Q: What surface of the target, an ArsR family transcriptional regulator from Halobacteria, does this nanobody cover?

Target: MSDNAVSEEPDVADVVGLLDDEHVRSILVATSAEPLSAKELGEHCDLSVSSIYRRVDELCDCALLAERTRPRRDGHHETVYVSTLDRFELTIRDGELDWTIDRTESDPADELSRMWGQL

Starting nanobody: QVQLVESGGGLVQTGDSLRLSCAASGRTDGIISMGWFRQAPGKERELVAAIGSYSPVTYYADFAKGRFTISRDNAKNMLYLRMSSLKPEDTAVYYCAAIGRDDDELDLDRAKYWGQGTQVTVSS

Structure prediction before any mutation:
């Protein structure tokens, strides 16, 4: 979209580009099973926390990953991530391209608002 | 470090339109999202609209829906808020804001950066 686009959905190119990254796919799979912190994702994916943060920030921006807060036993709170991607479909039929993203329980605009509210 | 400078505020009449601008500088490559807040006299600062850094996903507060449009120009590191059908209730100081991660090796937490604000006054 141009400079005046008002959209609550990411572009298909952004989603396809993210899904091409094997580590992104691993993050989505792991966080679909349970909420995980950046540290836990680093251990699961064998990546540095910095490498995880870059990817989760991109995924959150595209509303494919949601942030939640989890209390720790020491009384502090930590950010955990949950996959919101249920299904991605790309259909080419009769000279037309169509795509859909089905999400679990999350609206992209609400997730963006939640990110701002946590600070 | 990220620095944000707003412009475009002023005195307008009910029903007018106004476009606010925000120039971002410094370590802009770490910005995750940008947004606009406002604070009217005697009220709490409130989120007006936000936009993602990597995609055009947007959020609008209920009072802004249908009247305000947030947009950005990544090449110029600019954030915009087009406000139309302005009402006296929109009178406030408007702040540009950004969320990013400090590039310091020891601080990977997100931080919120603020501009100095620009006054919008809508007369009846």
């Amino acid at each position: 979209m141009s400079d005046n686009a008002v959209s609550e959905e990411p572009d298909v190119a952004d989603v396809v580009g993210l899904l091409d990254d094997e580590h992104v796919r691993s993050i989505l799979v792991a966080t679909s099973a349970e909420p995980l912190s950046a540290k836990e994702l680093g251990e699961h994916c064998d990546l540095s926390v910095s490498s995880i943060y870059r990817r989760v920030d991109e995924l959150c921006d595209c509303a494919l990953l949601a942030e939640r807060t989890r209390p720790r036993r020491d009384g502090h709170h930590e950010t955990v991530y949950v996959s919101t991607l249920d299904r991605f479909e790309l259909t080419i039929r009769d000279g037309e391209l169509d795509w859909t993203i089905d999400r679990t329980e999350s609206d992209p605009a609400d997730e963006l608002s939640r990110m701002w509210g946590q600070l | 470090q990220v620095q944000l400078v707003e412009s475009g505020g002023g005195l307008v009449q009910t029903g007018d339109s106004l476009r606010l601008s925000c120039a971002a500088s410094g370590r802009t490559d770490g910005i995750i999202s940008m947004g606009w807040f406002r604070q009217a006299p005697g009220k709490e600062r409130e989120l007006v609209a936000a936009i993602g850094s990597y995609s055009p996903v947007t959020y609008y507060a209920d009072f802004a829906k249908g009247r305000f449009t947030i947009s950005r120009d990544n090449a110029k590191n600019m954030l915009y808020l087009r406000m139309s059908s302005l009402k006296p209730e929109d009178t406030a100081v408007y702040y540009c804001a950004a969320i990013g991660r400090d590039d310091d090796e020891l601080d990977l937490d997100r931080a919120k950066y603020w501009g100095q604000g620009t006054q919008v006054t809508v007369s009846s």

A: A largely helical one. CDR2 lies against target D61, CDR3 arginines pair with target D57 and E67, and residues from all three CDRs and the framework gather around target L112, M115 and W116. Numbering is sequential along each chain, not an antibody scheme. Every structure and binding verdict here comes from computation rather than experiment. Each mutant is compared with the reference, the best nanobody so far.

Q: Does V57I/Y59F strengthen, weaken or preserve binding?

A: Strengthens it, by this prediction, and the mutant becomes the reference. In CDR2, isoleucine keeps valine's contacts with target P10 and P108 and also reaches C62. Phenylalanine, like tyrosine, rests against target A109, L112 and S113. Fuller nonpolar packing may help, but neither substitution can take the credit alone.

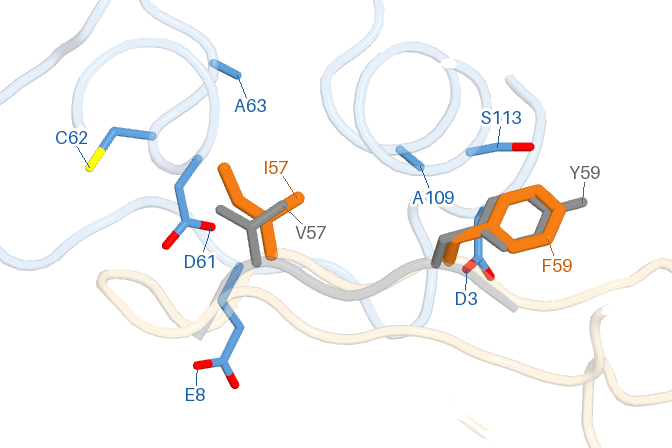
V57I/Y59F, with old side chains in gray, new ones in orange, and target residues including C62, A109 and S113 in blue. In every panel, a dashed line is a polar contact in that particular model; the text counts only contacts that most of the models share.

Q: Might G35L bind more poorly?

A: Yes, far poorer binding is expected. This CDR1 glycine only grazes target W116, and the mutant has no reliable pose. Leucine probably crowds the space the tryptophan occupies.

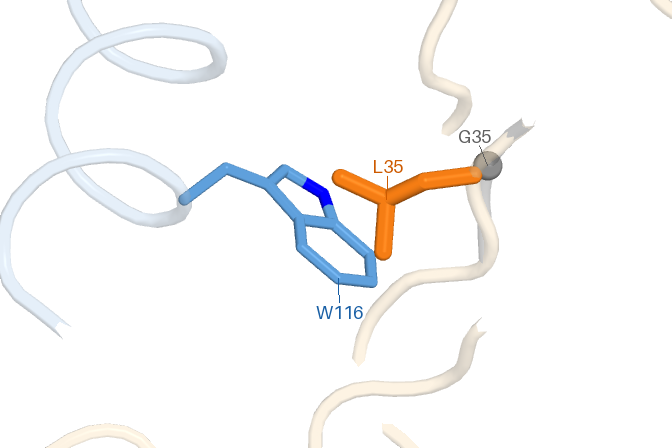
G35L beside target W116.

Q: Does P56V lose or gain affinity?

A: It loses predicted affinity. The CDR2 proline leans on target loop residues E8 and E9; with valine, the binder's placement is uncertain. Proline's ring may hold CDR2 in a useful shape.

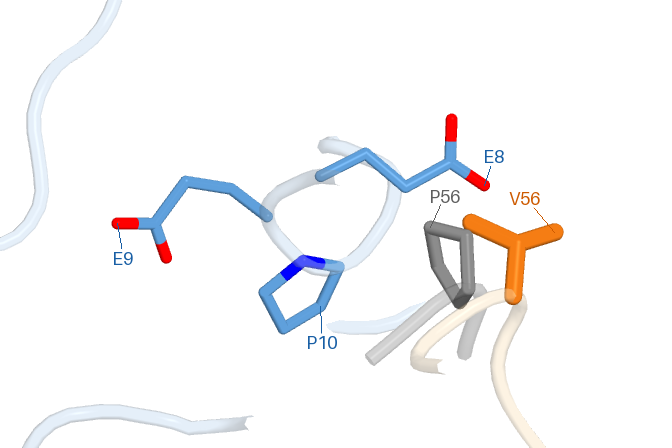
P56V with target E8, E9 and P10.

Q: Would K112N leave binding unaffected?

A: No, modelled binding drops sharply. The CDR3 lysine lies along target W116 and L119 and hydrogen-bonds to the latter's backbone. No dependable pose emerges for asparagine, which is probably too short to do the same.

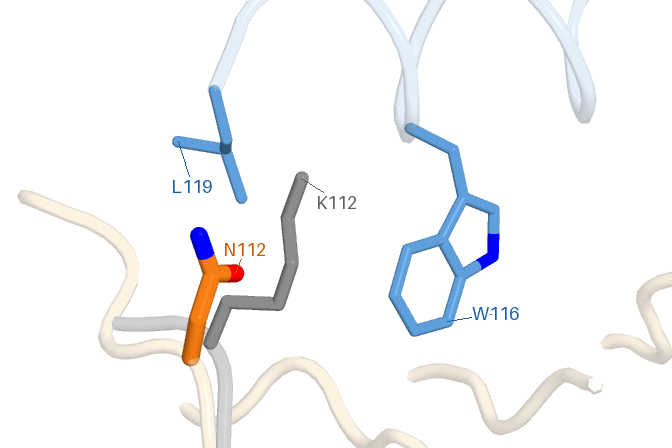
K112N near target W116 and L119.

Q: Is Y54R a weaker or stronger partner?

A: Neither, as predicted, so the reference stands. Arginine trades this CDR2 tyrosine's packing against target E58 for a salt bridge and keeps the backbone hydrogen bond to target D61. Binder R101 loses its packing against target D57, perhaps offsetting the new charge pair.

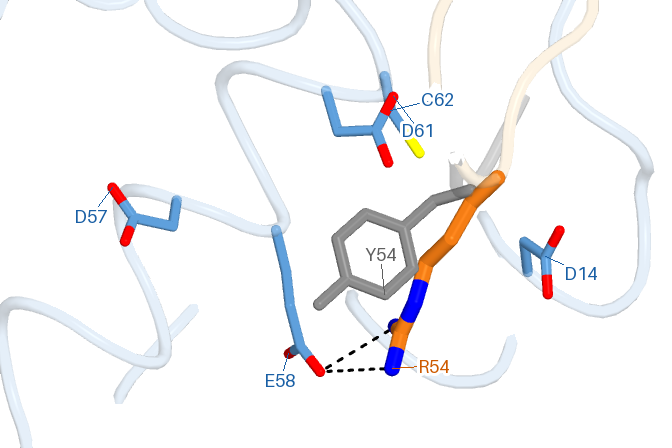
Y54R with target D57, E58 and D61.

Q: How does Y54R/I57V change binding?

A: It erodes predicted binding. Valine keeps target P108 but loses P10 and C62, arginine forms no salt bridge, and binder S55 loses its hydrogen bond to the target D61 backbone. Since Y54R alone is neutral, the shorter side chain at 57 is the likelier cause.

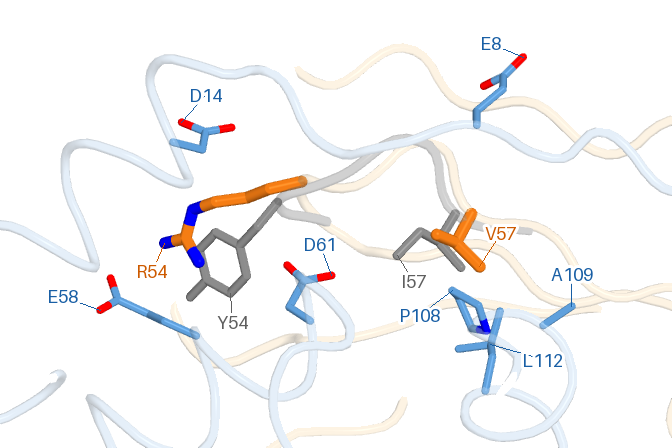
Y54R/I57V with target E58, D61 and P108.

Q: What is your estimate for R101V?

A: It greatly weakens computed binding. The CDR3 arginine lies against target Y53 and forms a salt bridge with D57. The mutant cannot be placed with confidence, plausibly because valine has neither the reach nor the charge.

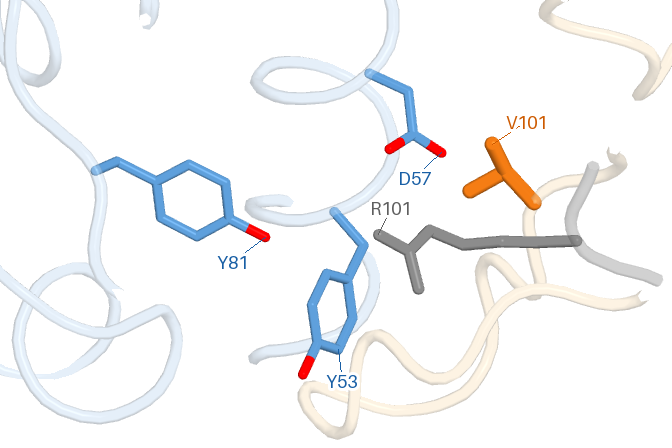
R101V with target Y53, D57 and Y81.

Q: Should L108K be expected to bind less well?

A: No, predicted binding is similar, and leucine stays. It touches target S50 and Y53 from CDR3, whereas lysine finds no lasting contact, which suggests that this packing contributes little.

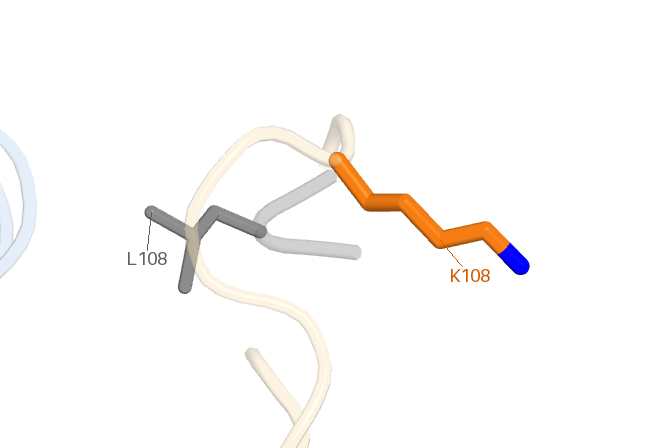
L108K, with no target residue close enough to draw.

Q: Does I51L/T58S gain or lose affinity against the reference?

A: It loses affinity in the model. Both CDR2 positions merely brush the target around L112, before and after. Binder R101 loses packing against target D57, but the local contacts do not explain the decline or single out either substitution.

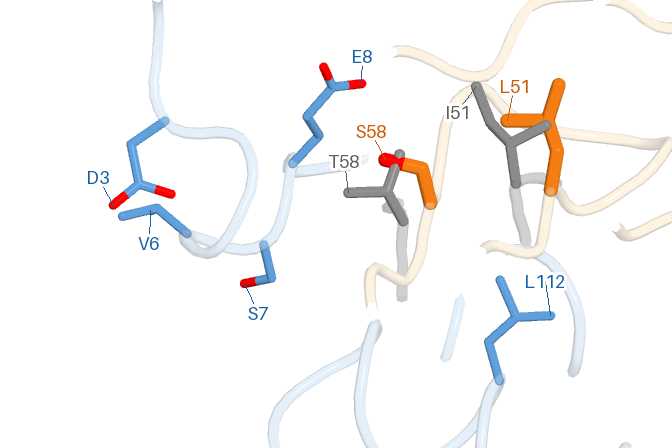
I51L/T58S near target S7, E8 and L112.

Q: Is it true that I99W makes no difference?

A: No, expected binding falls steeply. The CDR3 isoleucine nestles against target M115, W116 and L119. Tryptophan yields no trustworthy pose and is probably too bulky for this spot.

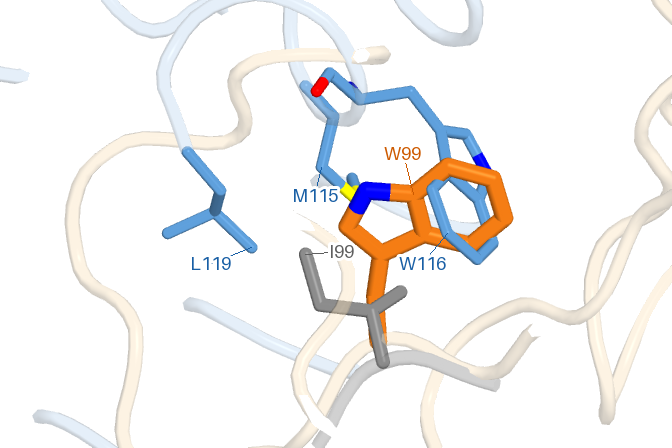
I99W with target M115, W116 and L119.

Q: Does G52A make a weaker or stronger partner?

A: Stronger, the prediction suggests, and it joins the reference. The CDR2 glycine only skims target D61 and L112, while alanine settles against D61, and binder L106 gains contact with target V49. The methyl group may fill a small gap or steady the loop.

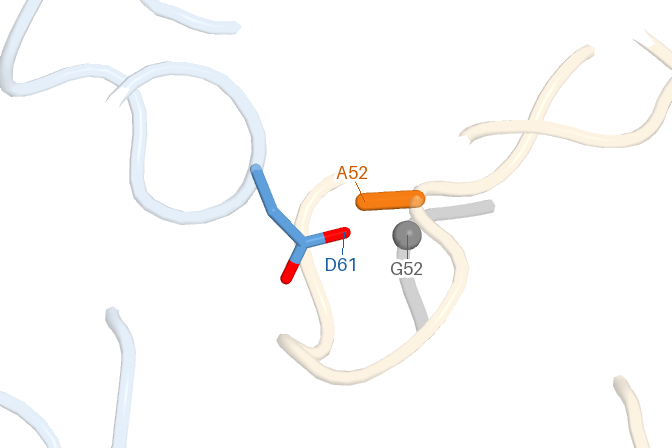
G52A beside target D61.

Q: Briefly, what does Y54N do?

A: It reduces modelled binding. The backbone hydrogen bond to target D61 survives, but packing against that residue goes. Elsewhere, binder L108 gains target Y53 and binder L106 leaves target V49. Tyrosine and arginine both cover D61, so asparagine may be too short.

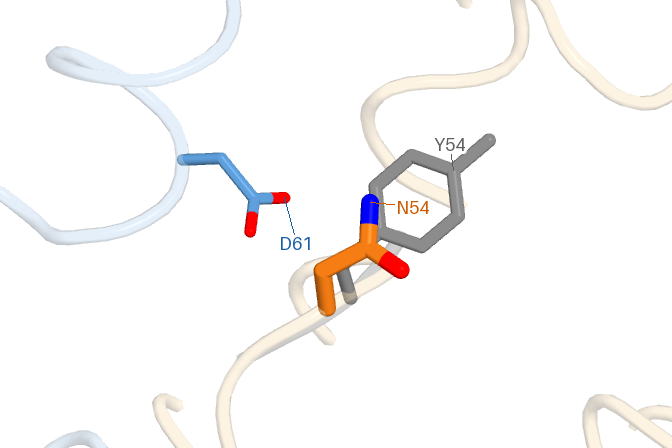
Y54N beside target D61.

Q: Does I57V alone strengthen, weaken or preserve binding?

A: Weakens it greatly, by this prediction. Isoleucine touches target P10, C62, A63 and P108; valine retains only P108 and picks up L112. Binder P56 also comes away from target E8 and E9. Isoleucine's extra carbon seems to help seat CDR2 against the target's loops.

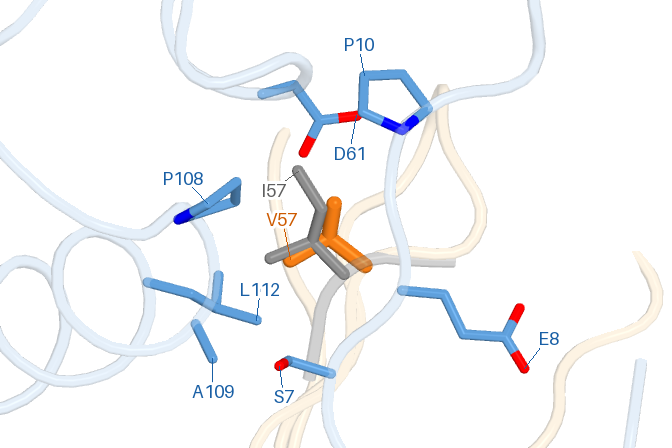
I57V with target P10, P108 and L112.

Q: Might I99R bind more poorly?

A: Yes, poorer binding is expected. Arginine keeps target M115 and W116 and adds a salt bridge to E67. Other contacts appear too, but binder A50 loses target W116 and binder L106 loses target V49. Partly burying a charge beside nonpolar residues may cost more than the bridge returns.

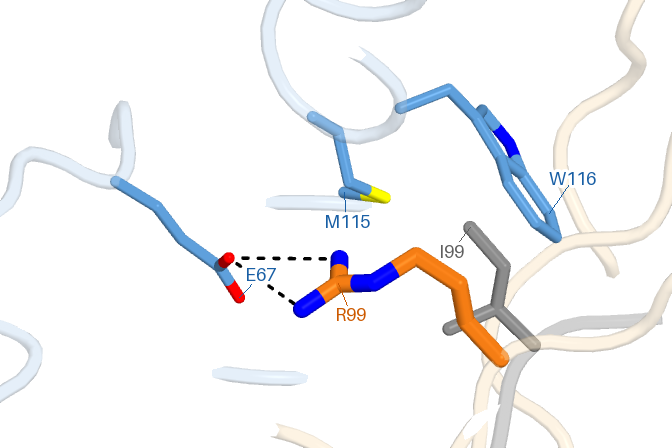
I99R with target E67, M115 and W116.

Q: Does T58N/L108E lose or gain affinity?

A: Neither gain nor loss is predicted, so the reference is unchanged. Asparagine gives up threonine's backbone hydrogen bond to target S7, glutamate sits more closely against target Y53 than leucine does, and binder L106 leaves target V49. The effects may be small or may cancel.

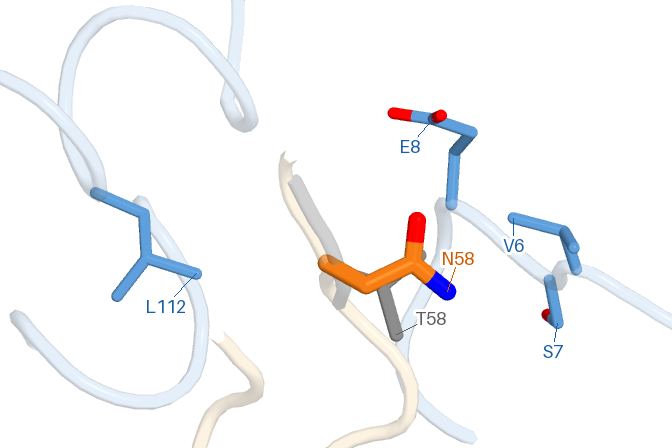
T58N near target V6, S7, E8 and L112.

Q: Would I99L leave binding unaffected?

A: No, computed binding rises, and this mutant becomes the reference. Leucine meets target M115 and W116 just as isoleucine does, and binder L106 loses target V49, so the contacts do not explain the gain. Branching farther from the backbone may fit this patch better.

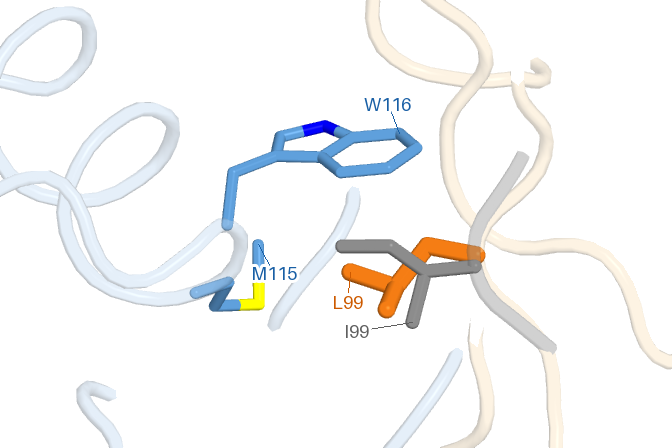
I99L with target M115 and W116.

Q: Is S55L a weaker or stronger partner?

A: Far weaker, according to the model. This CDR2 serine tucks against target P10, D61 and C62 and hydrogen-bonds to both the side chain and backbone of D61. Leucine gives no convincing pose, probably because it adds bulk and removes the hydroxyl.

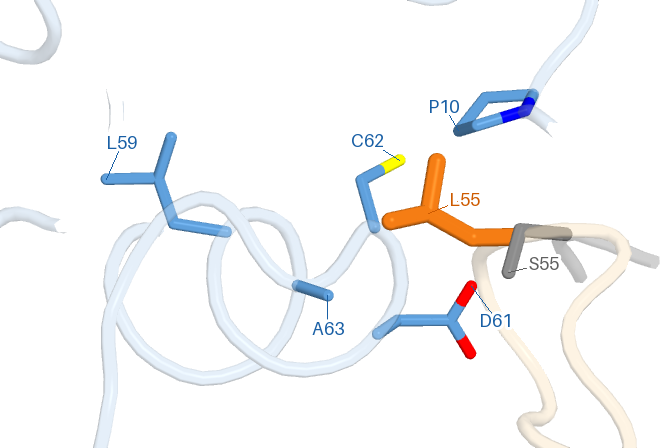
S55L with target P10, D61 and C62.

Q: How does P56T change binding?

A: It erodes predicted binding severely. Threonine exchanges proline's packing along target E8, E9 and P10 for a hydrogen bond to the E9 backbone, and binder S55 loses packing against target D61 and C62. As with valine, losing the ring may unsettle the loop.

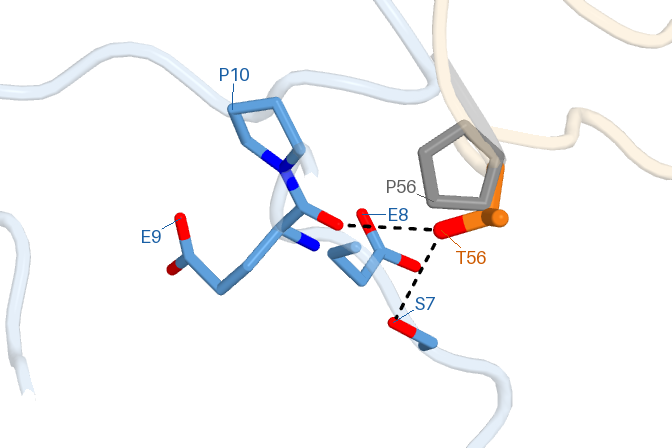
P56T with target E8, E9 and P10.

Q: Which design is best overall?

A: The one carrying G52A/V57I/Y59F/I99L. It is predicted to bind far better than the starting nanobody, with a confidently modelled interface.

Final nanobody: QVQLVESGGGLVQTGDSLRLSCAASGRTDGIISMGWFRQAPGKERELVAAIASYSPITFYADFAKGRFTISRDNAKNMLYLRMSSLKPEDTAVYYCAALGRDDDELDLDRAKYWGQGTQVTVSS

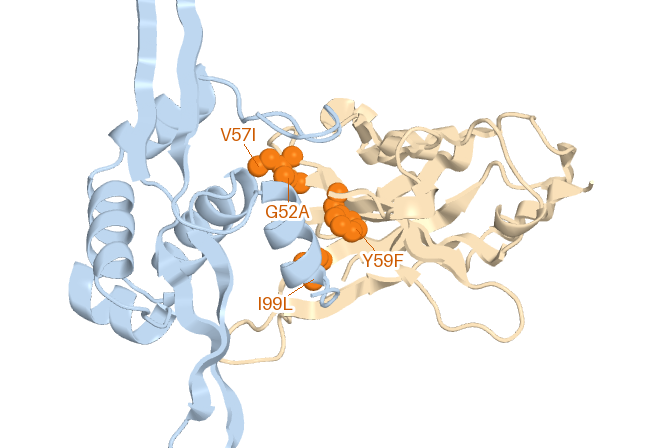
The whole final complex, with the target pale blue, the binder pale orange and the G52A/V57I/Y59F/I99L side chains as orange spheres.

Q: What does this target want from a binder?

A: The predictions favor a closely fitted CDR2 against target D61 and the nearby loops. On the binder, that means alanine at 52, a long side chain such as tyrosine or arginine at 54, a small hydrogen-bonding serine at 55, proline at 56 and isoleucine at 57. Binder F59 is retained, though its own effect is never isolated.

Around target M115 and W116, they favor a medium-sized nonpolar residue at binder position 99, with leucine the best of those tried, along with glycine at 35 and lysine's long chain at 112. Binder S33 and F37 also contact the tryptophan but are untested. The acidic target residues D57 and E67 are met by binder arginines: R101 appears important, while R110 is never varied.

They disfavor added bulk at binder positions 35, 55 and 99, a positive charge at 99, shorter side chains at 54, 57, 101 and 112, and replacing the proline at 56. Binder position 108 looks tolerant. A new salt bridge or hydrogen bond does not by itself improve predicted binding here; the gains come from small changes in nonpolar shape.